Side-chain changes in a nanobody against a ParE-like toxin domain

A tryptophan on one of the target's helices is the landmark of this site, with other aromatic side chains, an aspartate and several arginines around it. The target is a bacterial ParE-like toxin domain-containing protein, and the binder is a nanobody (VHH). Every structure here is predicted, and every judgment about binding is computed from those structures rather than measured.

Target sequence: MISRTTRTFWKHFDALPLVAQRQGIRAYALWRADPFHTSLHFKCVSDTHGVWSARIGLHWRALGTRDGDEVVWFWIGSHADYDRLL

Starting nanobody: EVQLVESGGGLVQAGGSLRLSCAASGFTVGLYLTGWYRQAPGKQRVVVASIDFLGDTKYSNSVKGRFTISRDNAKNTVYLQMNSLKPEDTAVYYCAKIYGFSFDDDDDDYVYWGQGTQVTVSS

Folding the sequences together gives this model.
Amino acid sequence: MISRTTRTFWKHFDALPLVAQRQGIRAYALWRADPFHTSLHFKCVSDTHGVWSARIGLHWRALGTRDGDEVVWFWIGSHADYDRLL
Amino acid sequence: EVQLVESGGGLVQAGGSLRLSCAASGFTVGLYLTGWYRQAPGKQRVVVASIDFLGDTKYSNSVKGRFTISRDNAKNTVYLQMNSLKPEDTAVYYCAKIYGFSFDDDDDDYVYWGQGTQVTVSS
Repeated sequence: MISRTTRTFWKHFDALPLVAQRQGIRAYALWRADPFHTSLHFKCVSDTHGVWSARIGLHWRALGTRDGDEVVWFWIGSHADYDRLL
Repeated sequence: EVQLVESGGGLVQAGGSLRLSCAASGFTVGLYLTGWYRQAPGKQRVVVASIDFLGDTKYSNSVKGRFTISRDNAKNTVYLQMNSLKPEDTAVYYCAKIYGFSFDDDDDDYVYWGQGTQVTVSS
């Protein structure tokens, strides 16, 4: 599975506290090895727009658009902010 | 504020070695893709080496086996050890913070650059 990012993703990533940034990198390493690792909860959250969600520890989430074997990550943030997006 | 300060450049004879250093501030080098680019006179800036969040490294074909990228997370510093230098390695070398999971993400417009350090290799 191929991973790409947007500039908006990195603006969100830059704004994260250091602990969240470290958890994000660990989650990416897991996702790259096994996108469906149980701890990631990698799942489709919008069929219409092809949006997929991944869990980054207890408090953080990432969103990407998936087209085939490619995911474009466009958002990362707190669980609370994630709930407001859905 | 993101800052990248390169040092260690200079004049060296062919076959010689140099070690470049990049002191970073405003971000944690181990959490981003970082690397070295170079620009020869009249040429485009091109990638030389990169190191990712997992410590995996990539090199351009022109430097493989001669150059080694590394980092020291405690000093927040990235290094380029350059061995067996050739006149064609003459360039300004730039340290970079790169937004992406690999240098192939083609996001050159979203890269933070240092001021560069000159490396000159004489025959």

Numbering is sequential along each chain and follows no antibody scheme. At the start, CDR1 sets L31 against target R22 and I25, while its Y32 lies on target W10 and F13 and hydrogen-bonds to D14 and Q21. In CDR2, F53 meets target I25 and Y28, L54 meets target A29, and D52 and D56 form salt bridges with target R32. In CDR3, K97 pairs with target D14, Y99 contacts target W10 and D14, F101 covers target S3, T5, W10 and Y28, and Y110 rests on target R7. All substitutions are in the nanobody, and each round is compared with the best version so far, the working design.

Round 1 changes Y to A at position 110, and predicted binding is improved. Alanine gives up the tyrosine's contact with target R7, but binder Y99 now reaches that arginine, while binder D52 loses its salt bridge to target R32. Removing the bulky ring may let CDR3 settle more comfortably. A110 goes into the working design.

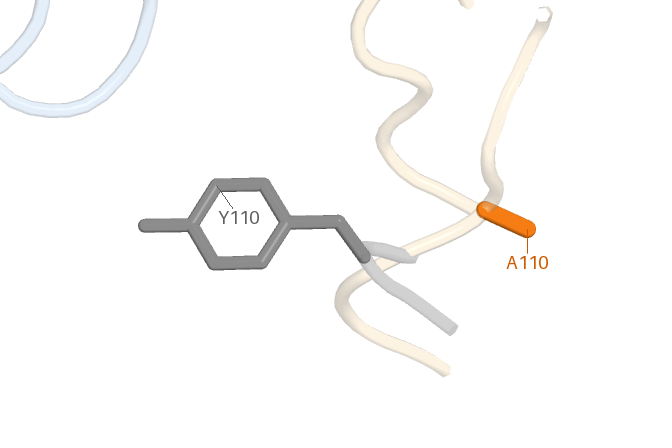
Y to A at position 110, with no target residue near enough to draw; close-ups show old side chains in gray, new ones in orange and target residues in blue. In every panel, a dashed line is a polar contact in that particular model; some don't hold up in repeat predictions, and the text doesn't count them.

Round 2 combines Y to Q at position 32, D to S at position 52 and D to G at position 105, and is disfavored by the calculation. Glutamine keeps the hydrogen bond to target D14 but cannot reproduce the ring's packing against W10 and F13. Binder D52 was only grazing target R32, whereas D105 had a salt bridge to target R4, which glycine forfeits. Packing also lapses between binder L31 and target I25, and between binder Y99 and target D14. Any of these losses could contribute.

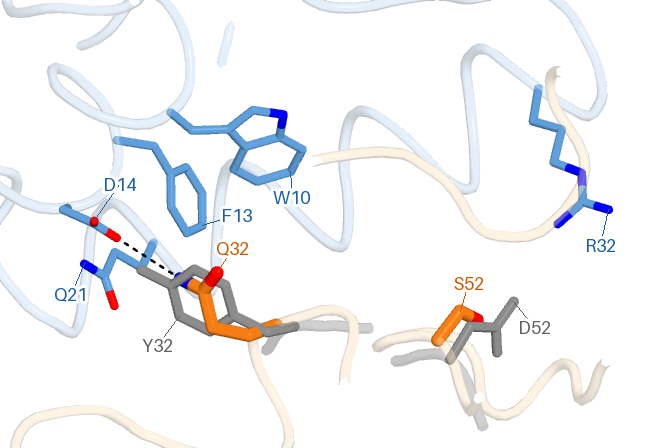
Y to Q at position 32 and D to S at position 52, with target W10, F13, D14, Q21 and R32.

Round 3 changes Y to F at position 99, and the result is much less likely to bind, by the model. The tyrosine lay against target R7, W10 and D14 and hydrogen-bonded to D14. With phenylalanine, no reliable complex is predicted. Since only the hydroxyl is removed, its bond to the aspartate is probably central to the interface.

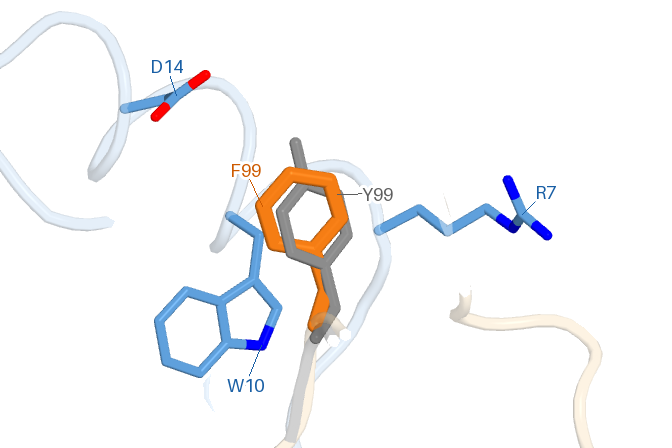
Y to F at position 99, with target R7, W10 and D14.

Round 4, V to S at position 111, is predicted to be neutral. Both side chains merely brush target R7, so trading a hydrophobic group for a polar one at this end of CDR3 seems to matter little. The working design keeps valine.

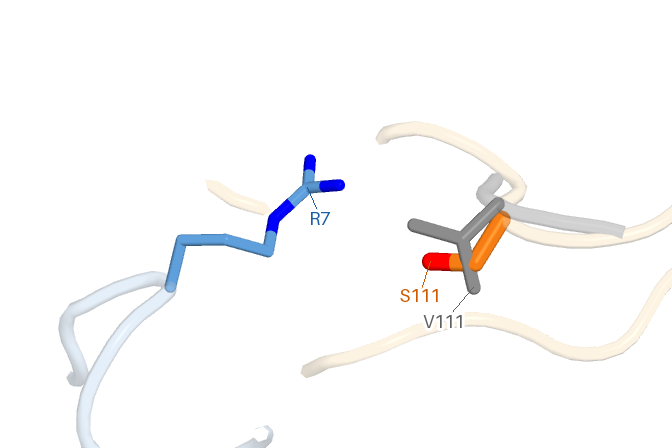
V to S at position 111, beside target R7.

Round 5 changes G to V at position 100, and predicted binding is sharply reduced. The glycine sits between binder Y99 and F101, just within reach of target T5 and W10. The valine variant cannot be placed with confidence. A branched side chain may crowd this spot or resist a backbone shape that glycine adopts easily.

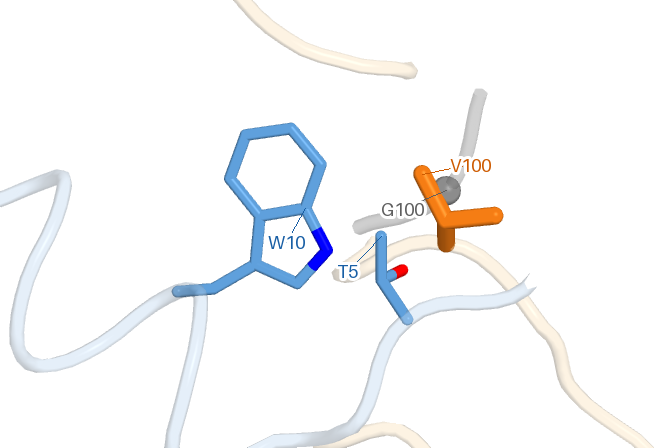
G to V at position 100, with target T5 and W10.

Round 6 brings Y to F at position 32, F to W at position 53 and D to L at position 105, giving what is expected to be a weaker binder. Binder F32 still lies on target W10 and F13 and touches D14, but cannot hydrogen-bond to it. Binder W53 keeps target I25 and Y28 and extends to W10, and binder Y99 picks up target K11, while leucine drops the salt bridge to target R4. The added packing apparently fails to repay the lost polar contacts, though the three effects cannot be separated.

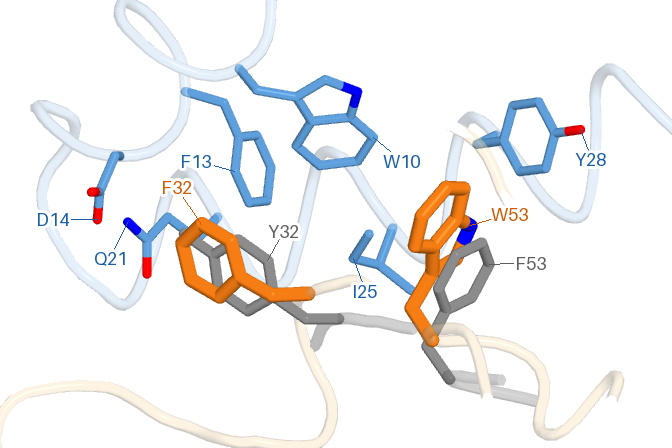
Y to F at position 32 and F to W at position 53, with target W10, F13, D14, Q21, I25 and Y28.

Round 7, D to E at position 107, leaves predicted binding essentially unchanged. Neither acid holds a lasting contact with the target in this version of CDR3, and the longer side chain carries the same charge. Aspartate stays.

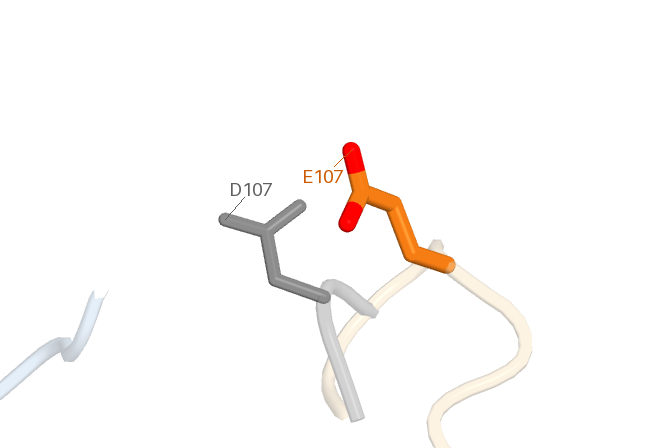
D to E at position 107, with no target residue close enough to show.

Round 8 joins Y to E at position 32, G to E at position 100 and F to L at position 101. The calculation strongly disfavors the set and finds no dependable bound arrangement. It removes the ring that met target W10 and F13 and the ring that met target T5, F9, W10 and Y28. Glutamate at position 32 might also repel target D14, and at position 100 it might not fit, but no single cause is isolated.

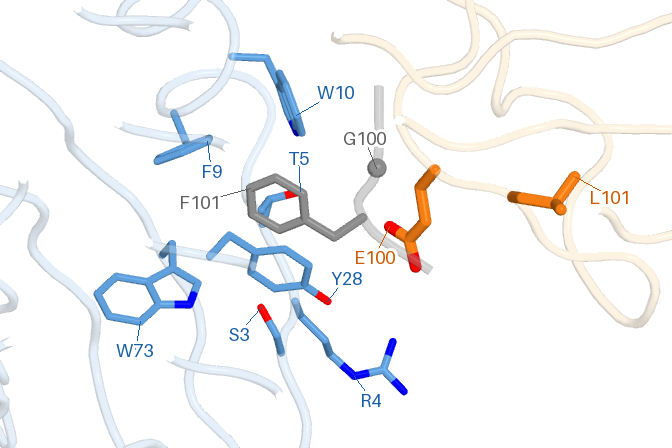
F to L at position 101 and G to E at position 100, overlaid on the earlier pose, with target residues including T5, F9, W10 and Y28.

Round 9, Y to V at position 99, is predicted to be highly deleterious. Valine has neither the broad ring that spanned target R7 and W10 nor a hydroxyl for D14, and no convincing complex emerges. Taken with the phenylalanine result, this suggests that hydrophobicity alone is not enough here.

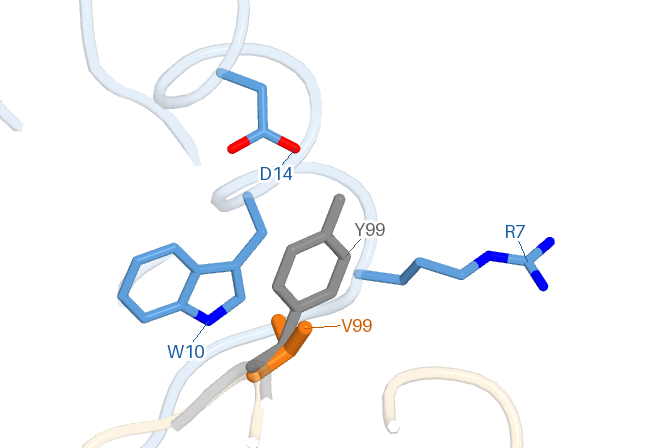
Y to V at position 99, with target R7, W10 and D14.

Round 10 changes Y to I at position 32, and the model makes binding far less likely. The nanobody's placement becomes uncertain, so there are no new contacts to read. Isoleucine is presumably a poor substitute for a flat ring against target W10 and F13, and its side chain cannot donate a hydrogen bond to D14.

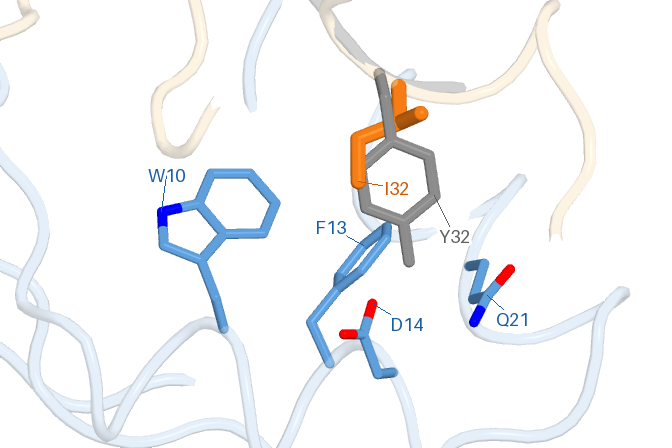
Y to I at position 32, with target W10, F13, D14 and Q21.

Round 11 changes F to R at position 101, and predicted binding is reduced. Phenylalanine occupied a largely aromatic patch formed by target T5, F9, W10 and Y28, whereas arginine only skims target S3 and R4. Binder Y32 gains a hydrogen bond to target Q21, but this does not appear to make up for the vacated patch, which probably suits a nonpolar ring better than a charge.

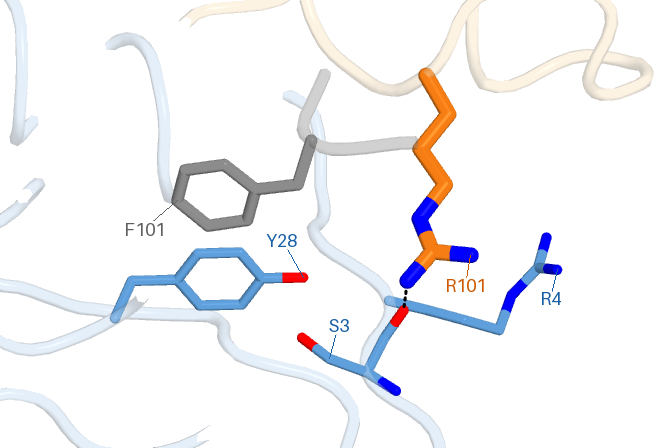
F to R at position 101, with target S3, R4 and Y28.

Round 12 combines Y to R at position 99, F to V at position 101 and V to I at position 111, and a much weaker binder is expected. No trustworthy pose results. Arginine could in principle pair with target D14, but both CDR3 rings that lay against target W10 are gone. Those losses are likelier causes than the peripheral change at position 111, although this round cannot prove it.

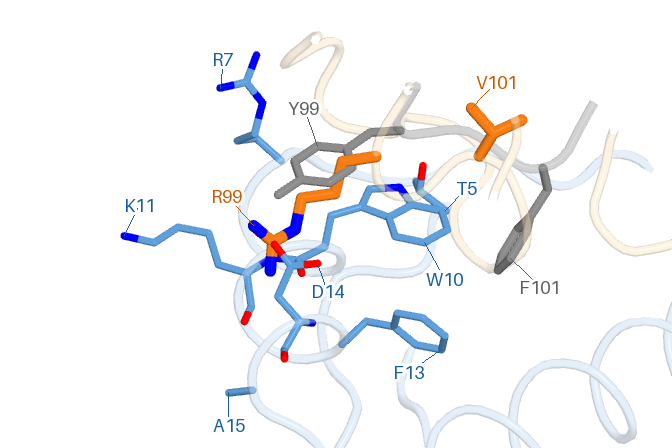
F to V at position 101 and Y to R at position 99, overlaid on the earlier pose, with target residues including T5, R7, W10 and D14.

Round 13, Y to L at position 32, is heavily disfavored by the calculation. Leucine branches farther from the backbone than isoleucine, yet it too yields no well-defined complex. The trouble therefore seems to be the missing ring and hydroxyl, which served target W10, F13 and D14, more than the location of the branch.

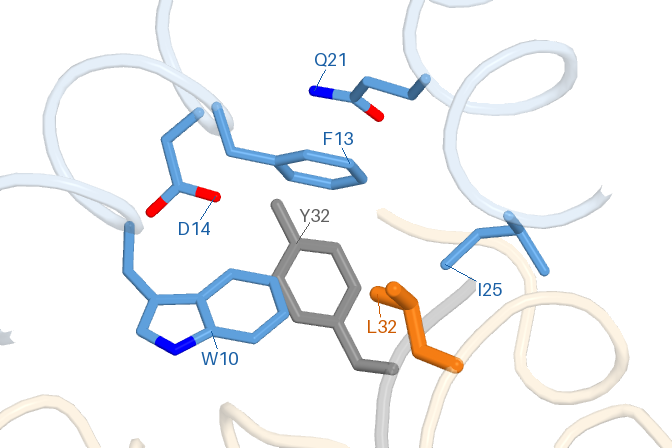
Y to L at position 32, with target W10, F13, D14, Q21 and I25.

Round 14 changes Y to T at position 32, and predicted binding is greatly reduced. Again the model cannot settle on a bound structure. Threonine has a hydroxyl, but probably holds it too near the backbone to reach target D14, and it offers little surface to W10 and F13.

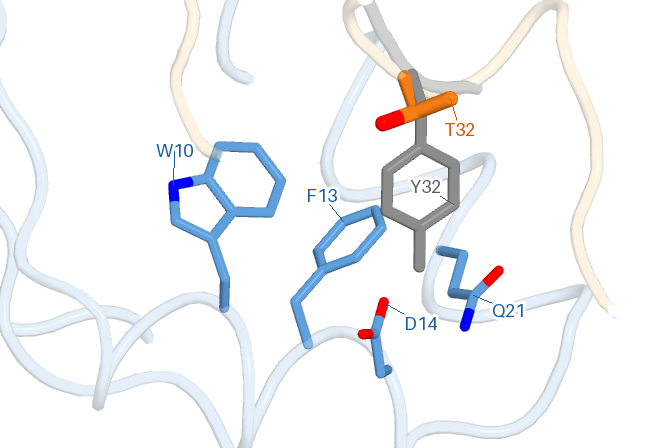
Y to T at position 32, with target W10, F13, D14 and Q21.

Round 15, F to Y at position 53, is predicted to be beneficial. The CDR2 ring keeps its contacts with target I25 and Y28 and adds A29, while binder F101 now reaches target I25 too. No hydrogen bond appears for the new hydroxyl, so the gain plausibly comes from closer packing along this helix. Y53 joins A110 in the working design.

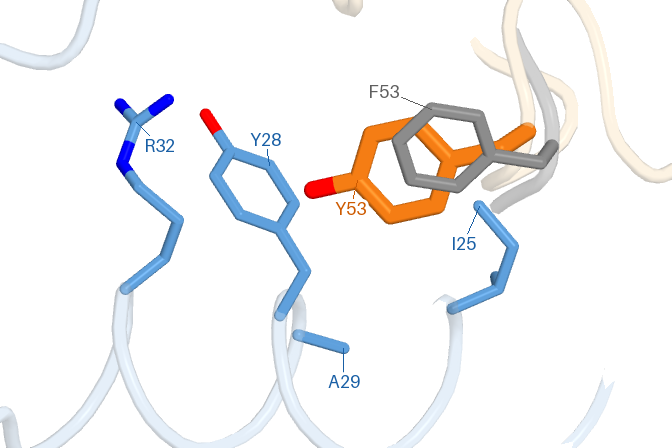
F to Y at position 53, with target I25, Y28, A29 and R32.

Round 16 changes G to Y at position 100, and this variant is far less likely to bind, by the model. Glycine made only glancing contact with target T5 and W10, and tyrosine leaves no credible pose. Although both neighbors in the loop are aromatic, there seems to be no room for another ring between them.

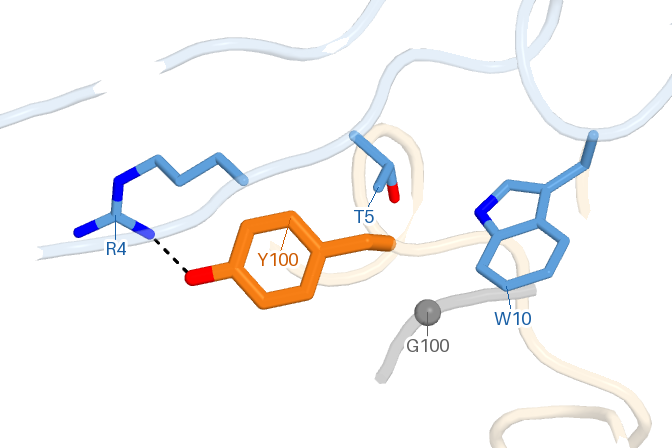
G to Y at position 100, with target R4, T5 and W10.

Round 17, Y to N at position 32, is expected to give a far weaker binder. Asparagine just grazes target W10, losing the ring's packing and the bond to D14. Binder K97 and Y99 also let go of target D14. New contacts form, from binder K97 to target W10, binder Y99 to target T6 and binder F101 to target F13, but they do not compensate. This suggests that Y32 helps hold the whole network around the aspartate in place.

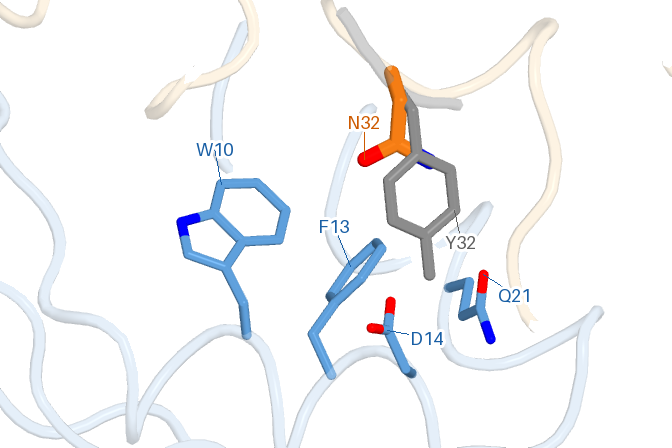
Y to N at position 32, with target W10, F13, D14 and Q21.

Round 18 combines G to S at position 100, D to S at position 105 and D to P at position 109, and is favored by the calculation. All three positions touch the target only lightly, before and after: binder S100 is near target T5 and W10, binder S105 near target S3 and now R4, and binder P109 near target R7. Binder Y99 gains a backbone hydrogen bond to target W10 and gives up its packing against R7. The substituted residues' own contacts do not explain the gain. Proline may stiffen CDR3 in a useful shape, but the credit belongs to the set, and all three are carried forward.

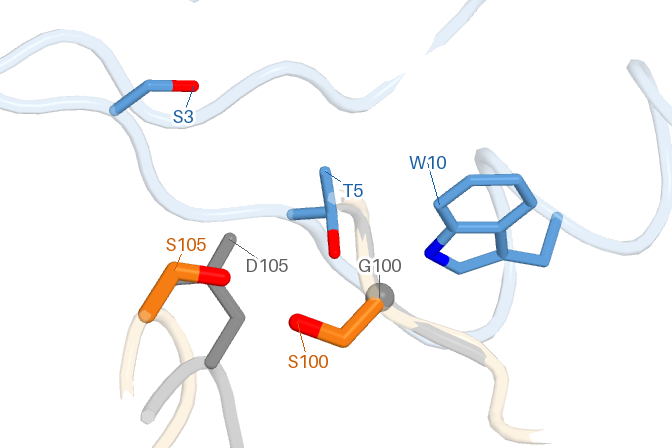
G to S at position 100 and D to S at position 105, with target S3, T5 and W10.

The round 18 design is the best overall and is expected to be a much stronger binder than the starting nanobody. It carries Y53, S100, S105, P109 and A110, and its interface is predicted with confidence.

Final nanobody: EVQLVESGGGLVQAGGSLRLSCAASGFTVGLYLTGWYRQAPGKQRVVVASIDYLGDTKYSNSVKGRFTISRDNAKNTVYLQMNSLKPEDTAVYYCAKIYSFSFDSDDDPAVYWGQGTQVTVSS

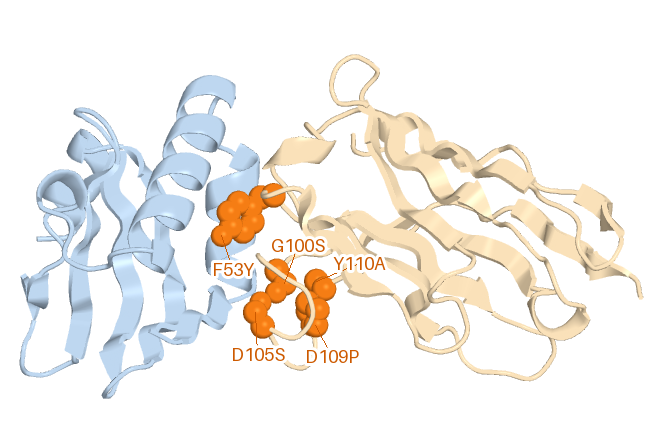
The final complex, with the target in pale blue, the binder in pale orange and side chains that differ from the start as orange spheres.

Against this target, the predictions favor aromatic rings around W10 together with polar partners for D14. Binder positions 32 and 99 do best with tyrosine, which supplies both, and binder K97 adds a salt bridge to the same aspartate. Every alternative tried at position 32 is disfavored, though less severely in the combinations that retain either the ring or the bond to target D14. Position 101 suits phenylalanine, lying against target T5, F9, W10, I25 and Y28. Along the helix bearing target I25, the model prefers tyrosine to phenylalanine at binder position 53, with binder L31 packing nearby.

The rest of CDR3 is more forgiving in the model, which favors alanine over tyrosine at position 110 and accepts serine at 105 and proline at 109. In the final complex, binder D106 hydrogen-bonds to target T5, binder D107 forms a salt bridge with target R4, and binder D108 makes a backbone hydrogen bond to target R7, although no round isolates the value of these contacts. Position 100 should stay small, as glycine or serine. The predictions argue against bulk or branching there, against arginine at position 101, and above all against taking the ring or the hydroxyl from either tyrosine that faces target D14.